A minibinder against a Pseudomonas DUF1493 protein

A histidine on one of the target's helices sits in the middle of this site, with a run of glutamates on one side and the chain's N-terminus on the other. The target is a DUF1493 domain-containing protein from Pseudomonas, and the binder has 94 residues. All the structures and binding effects described here are computed, and none has been measured.

Target sequence: MKLATDLPDTPALRELLQLLHEEIGLPEHKTVSLKTSINLDLGCNGRDAQQLMEALEERFGLTLEDYDAYRYFQPAGHDPHLKRSAKGRESKVPLTIGMLYAAIVAQHWDTDSLEA

Starting design: MSAKARELERLQDRLLELLANLSTPPEEAREAFERVADAILRYVGDPWYVEKAEKIYVSVVNAETEPERKISYDALAGNFRKILRALEKKEAAQ

Computed backbone of the complex, before any changes:
Amino acid sequence: MKLATDLPDTPALRELLQLLHEEIGLPEHKTVSLKTSINLDLGCNGRDAQQLMEALEERFGLTLEDYDAYRYFQPAGHDPHLKRSAKGRESKVPLTIGMLYAAIVAQHWDTDSLEA
Amino acid sequence: MSAKARELERLQDRLLELLANLSTPPEEAREAFERVADAILRYVGDPWYVEKAEKIYVSVVNAETEPERKISYDALAGNFRKILRALEKKEAAQ
Repeated sequence: MKLATDLPDTPALRELLQLLHEEIGLPEHKTVSLKTSINLDLGCNGRDAQQLMEALEERFGLTLEDYDAYRYFQPAGHDPHLKRSAKGRESKVPLTIGMLYAAIVAQHWDTDSLEA
Repeated sequence: MSAKARELERLQDRLLELLANLSTPPEEAREAFERVADAILRYVGDPWYVEKAEKIYVSVVNAETEPERKISYDALAGNFRKILRALEKKEAAQ
């Protein structure tokens, strides 16, 4: 993976990047920035998404009561080889690394604040 | 800890030791990774874990900078501990 030069150099972001790599395996040749969406740019869905969000809650103590998985992720069992509908990926709200970082700093998930 | 878990941990630790040494021949590291992958399939039985471990392993080997390598190396070690916990959980349920 490549790290964008504008990434904050903080322990929390470094640990988030490590966790993302542990759980979904960051691509070798993509540049990772705060604007990178884990669902749309990195294709995180199904089991990977479920495992990641559980790990975020456990690792950082993040409260997920306002979190709606269906808003961001394709359900488990989605066939990645199927032709993606013109609206499929665009109908999910992008979930960026910046949003995950902001939720960790806030210690809770507030959908309206994260998406503003 | 079971004999399977000890063997998997030994293979994982061997690979991590090889990757910590920047002079390790790439072929030797790859062979060690394949032994870990085989043990995951035989003992855990879930190829999802192999797929994740391989992506992280490739990132360690191909890292171009020390910060990228460190994040990837630490992620591989963390992923390996998660796999050991999955094996122990599976065995406790038998």

The histidine is H21. At the start, the binder surrounds it with I56 and S59 from helix 3 and S72 and A75 from helix 4. Farther out, binder D46, K52, E64 and K82 form salt bridges with target R47, D48, K2 and E23, respectively. Each design is compared with the working design, meaning the best so far.

K52->Q, in helix 3, is predicted to bind much more weakly. The lysine pairs with target D48, and with glutamine the binder has no reliable placement. Glutamine can hydrogen bond but is neutral, so the missing charge beside an acidic patch is the likely cause.

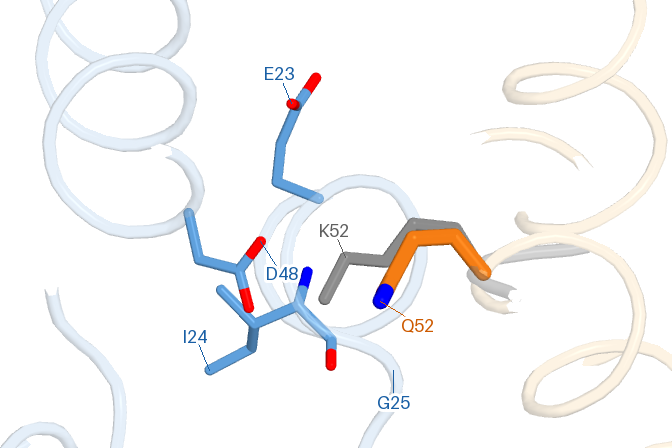
K52->Q overlaid on the earlier pose near target E23 and D48, with the old side chain gray, the new one orange and target residues blue. Throughout, dashed lines are the polar contacts of just the one model drawn; the text goes by what most predictions agree on, which may be fewer bonds.

The helix 4 pair P67->I/D74->N is predicted to bind more tightly and becomes the working design. P67 has no lasting contact, whereas isoleucine grazes target L3 and R14. N74 rests against target Q18 as the aspartate did. On helix 3, V58 and S59 engage target E28 in place of N62, and K55 leaves target G25. Added nonpolar surface or less negative charge could help, but neither substitution can be credited alone.

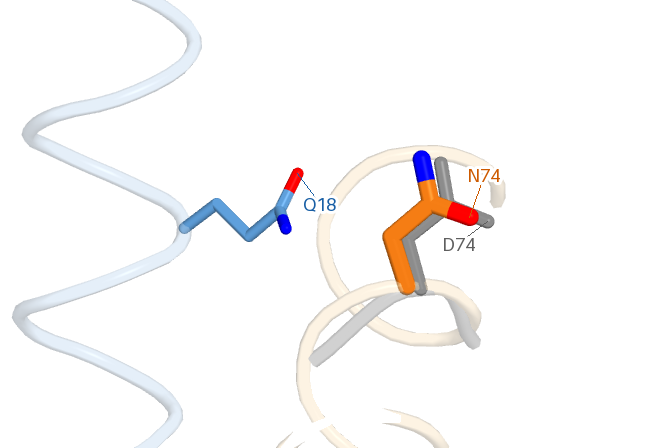
D74->N beside target Q18.

With N79->H, in helix 4, the binder is predicted to bind more weakly. Both side chains only brush target E22. Binder I67 settles against target R14, while K82 loses its hydrogen bond to target Q51, and these small shifts do not clearly explain the result.

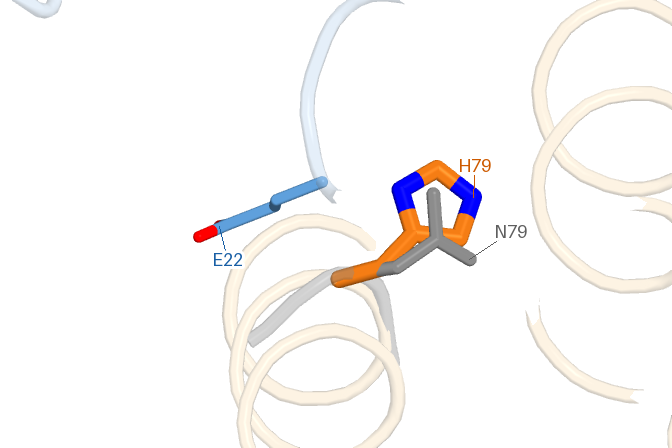
N79->H near target E22.

S59->D/E64->K is predicted to bind far more weakly, and no dependable complex emerges. S59 hydrogen bonds to target H21 and E28, and the loop residue E64 pairs with target K2. Aspartate beside E28 and lysine beside K2 would each bring like charges together, so either could be responsible.

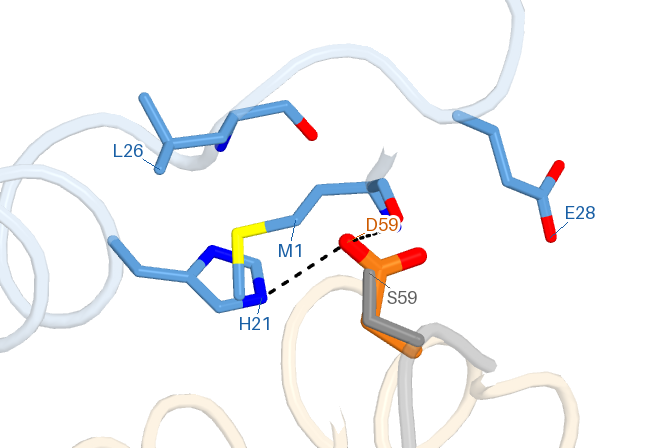
S59->D among target M1, H21, L26 and E28.

K52->R/E64->D leaves predicted binding about the same and is not carried forward. Arginine keeps the lysine's hydrogen bond to the backbone of target E23 and leans on target I24, but loses the salt bridge to target D48. Binder D46 and W48 also let go of target R47. D64 still pairs with target K2. Preserving both charges seems to be enough, even with altered contacts.

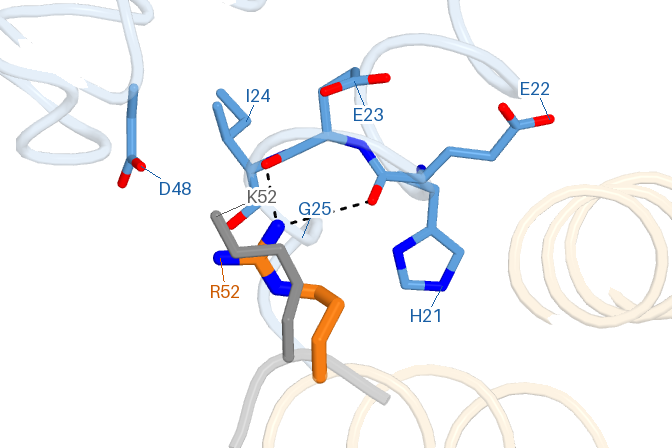
K52->R near target E23, I24 and D48.

I56->L, in helix 3, is predicted to bind much more weakly. Leucine lies against target H21 and E22 just as isoleucine does, yet binder V58 loses target E28 and E64 loses target K2. Moving the side chain's branch point may shift the helix enough to disturb those contacts.

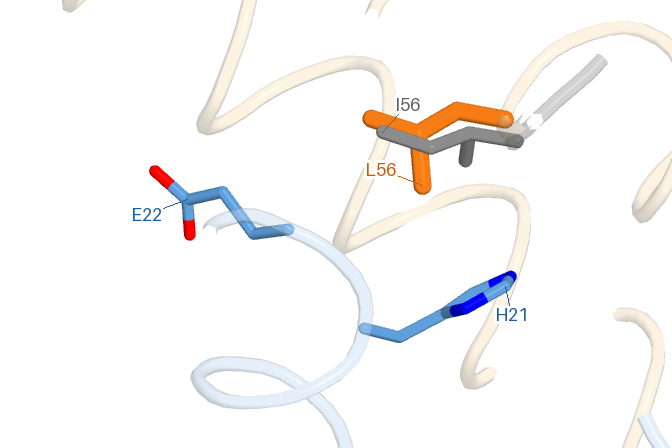
I56->L against target H21 and E22.

A design carrying E64->L is predicted to bind far more weakly. The salt bridge to target K2 disappears, and leucine finds no lasting partner. Since aspartate was tolerated here alongside R52, the negative charge appears to matter more than the length.

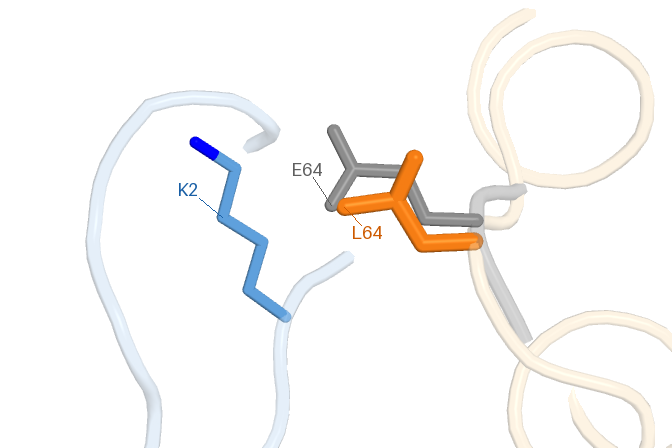
E64->L beside target K2.

S72->G, in helix 4, is also predicted to bind much more weakly. In the working design the serine only skims target M1 and H21, and glycine does likewise. However, binder S59 loses its packing against H21 and a hydrogen bond to target E28, and E68 slips off M1. Glycine's flexibility may loosen the helix next to these contacts.

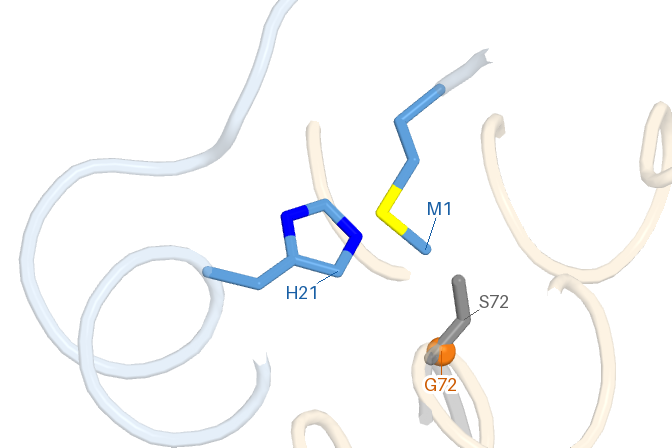
S72->G near target M1 and H21.

For S72->Y, the binder is predicted to bind far more weakly, with no trustworthy docking. The space that serine occupies beside target M1 and H21 is probably too small for an aromatic ring.

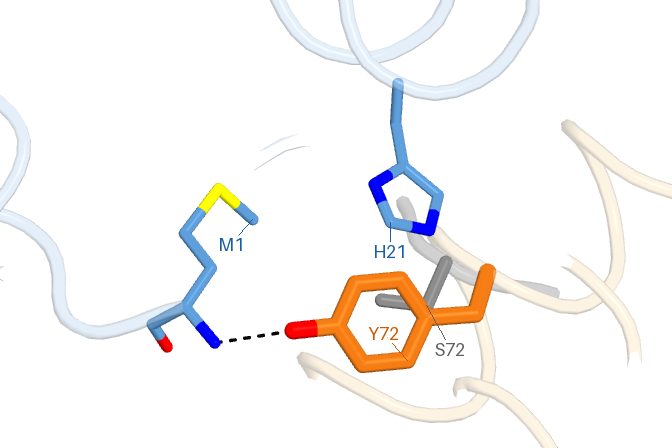
S72->Y with target M1 and H21.

A75->T, one turn along helix 4, is predicted to bind much more weakly. Threonine keeps alanine's contacts with target H21 and E22, and binder K82 gains a salt bridge to E22. But binder D46 and W48 lose target R47, and W48 its hydrogen bond to target D48. Even a little extra bulk here may tilt the binder and lift that edge.

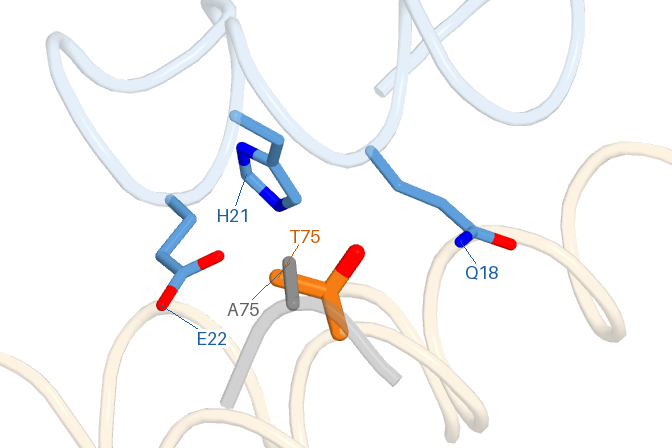
A75->T facing target Q18, H21 and E22.

Combined as S72->Q/A75->Y, substitutions at both positions give a design predicted to bind far more weakly and lacking a convincing placement. Each replaces a small side chain next to target H21 with a larger one. Crowding is plausible, though their separate effects are unknown.

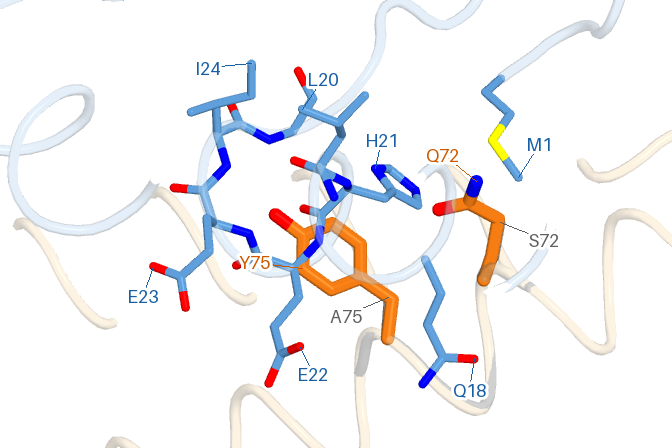
S72->Q/A75->Y overlaid on the earlier pose around target M1, Q18, H21 and E22.

I83->S, in helix 4, is predicted to bind more tightly and joins I67 and N74 in the working design. Neither isoleucine nor serine makes sustained contact with the target. Binder I56 and A75 lose target E22, and K82 loses its hydrogen bond to target Q51. The contacts do not explain the gain, which may come indirectly from how the binder's helices settle.

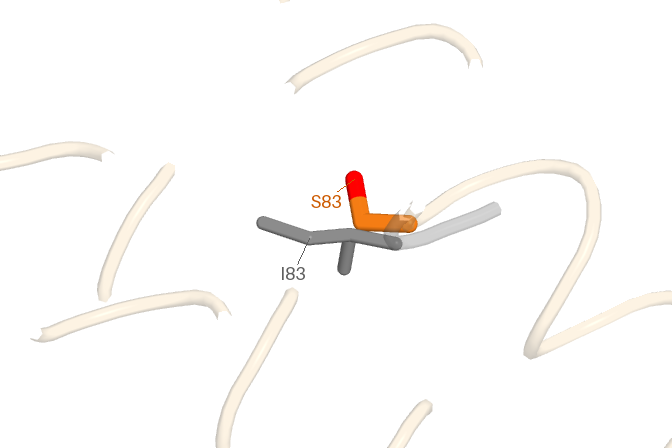
I83->S, with no target residue close enough to be drawn.

K52->E/E68->Q is predicted to bind much more weakly, and its position on the target is uncertain. K52 lies along target E23 and I24 and pairs with target D48, so a glutamate there would probably be repelled. E68, in helix 4, covers target M1, K2 and L3 and hydrogen bonds to the L3 backbone. Removing the charge at 52 was already costly alone, so this says little about Q68.

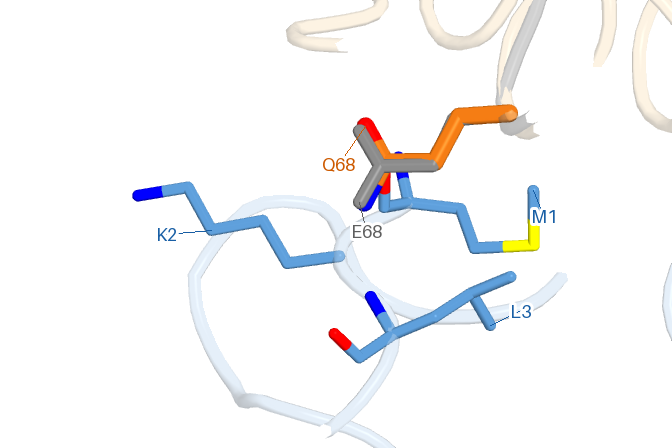
E68->Q overlaid on the earlier pose beside target M1, K2 and L3.

With Y49->H/E68->S, the design is predicted to bind far more weakly. Position 49, in helix 3, only grazes target R47 with either ring. S68 keeps target M1 but loses K2, L3 and the backbone hydrogen bond, and binder S59 loses its bond to the M1 backbone. Gains elsewhere, including a hydrogen bond from N74 to target Q18, do not compensate. A looser hold on the N-terminus is a reasonable explanation, although H49 may contribute.

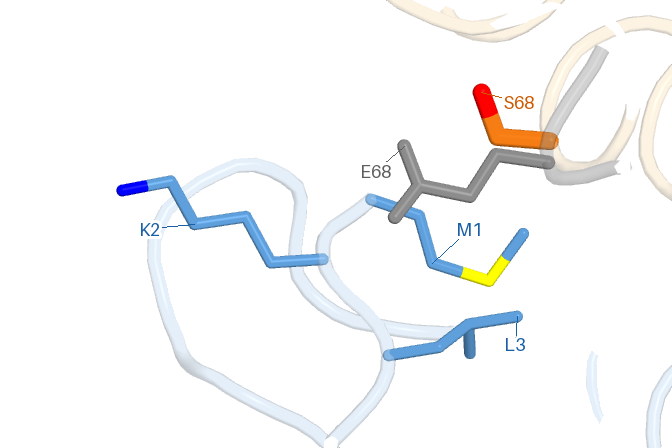
E68->S next to target M1, K2 and L3.

S59->H is predicted to bind much more weakly. In the working design, the serine hydrogen bonds to target H21, E28 and the M1 backbone. Histidine touches H21 and E28 but makes none of those bonds, and binder I56 and V58 lose their contacts with the same residues. The ring seems too large to stand in for a hydroxyl.

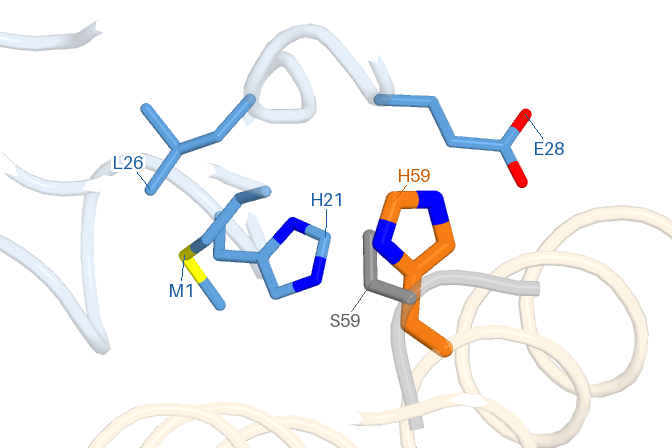
S59->H among target M1, H21, L26 and E28.

When the substitution is S59->A, the binder is again predicted to bind far more weakly. Alanine only brushes target M1, H21 and E28, and the hydrogen bonds vanish. Binder K55 and N62 regain target G25 and E28 without making up the loss. Because alanine is essentially serine without its hydroxyl, small size alone appears insufficient.

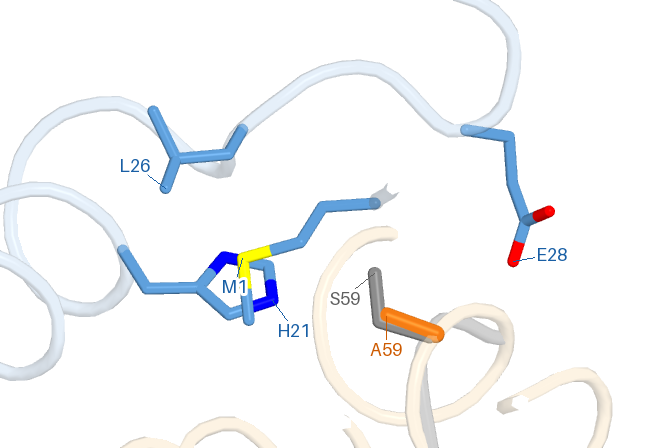
S59->A near target M1, H21, L26 and E28.

A75->L is predicted to bind much more weakly, with no credible bound arrangement. Alanine sits directly against target H21. As with threonine and tyrosine, the simplest reading is a lack of room.

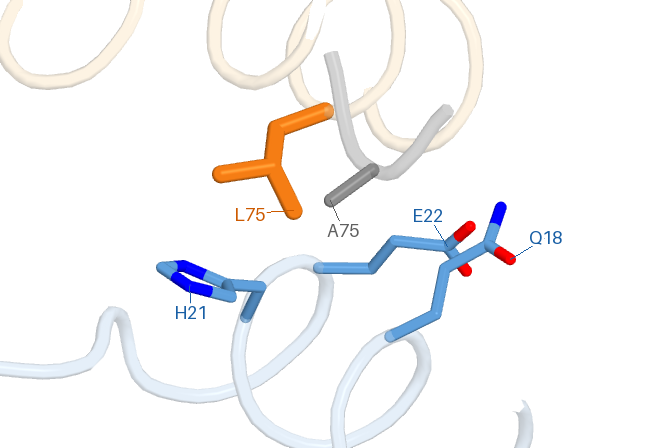
A75->L facing target Q18, H21 and E22.

The best design overall carries P67->I/D74->N/I83->S. It is predicted to bind much more tightly than the starting design, and its interface is modelled with confidence.

Final design: MSAKARELERLQDRLLELLANLSTPPEEAREAFERVADAILRYVGDPWYVEKAEKIYVSVVNAETEIERKISYNALAGNFRKSLRALEKKEAAQ

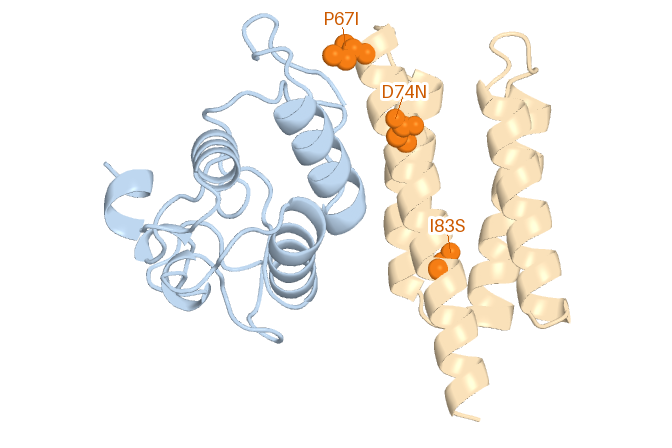
The final complex, with the target pale blue, the binder pale orange and the side chains that differ from the start as orange spheres.

The predictions favor a close fit around target H21: serine at binder position 59 to link it with target M1 and E28, isoleucine at 56, serine at 72 and alanine at 75. They also favor a positive side chain at 52, facing target E23 and D48, and a negative one at 64, near target K2, although that salt bridge is not evident in the final model. Glutamate at 68 covers the target's N-terminus and is worth keeping, though it was never changed alone. I67 and N74 are favored as a pair, and S83 for reasons that remain unclear. Binder D46, W48, I71 and K82 also carry the modelled interface but were never varied. The changes to avoid are added bulk at 59, 72 or 75, loss of the serine at 59 or 72, leucine at 56, histidine at 79, and removal or reversal of the charge at 52 or 64.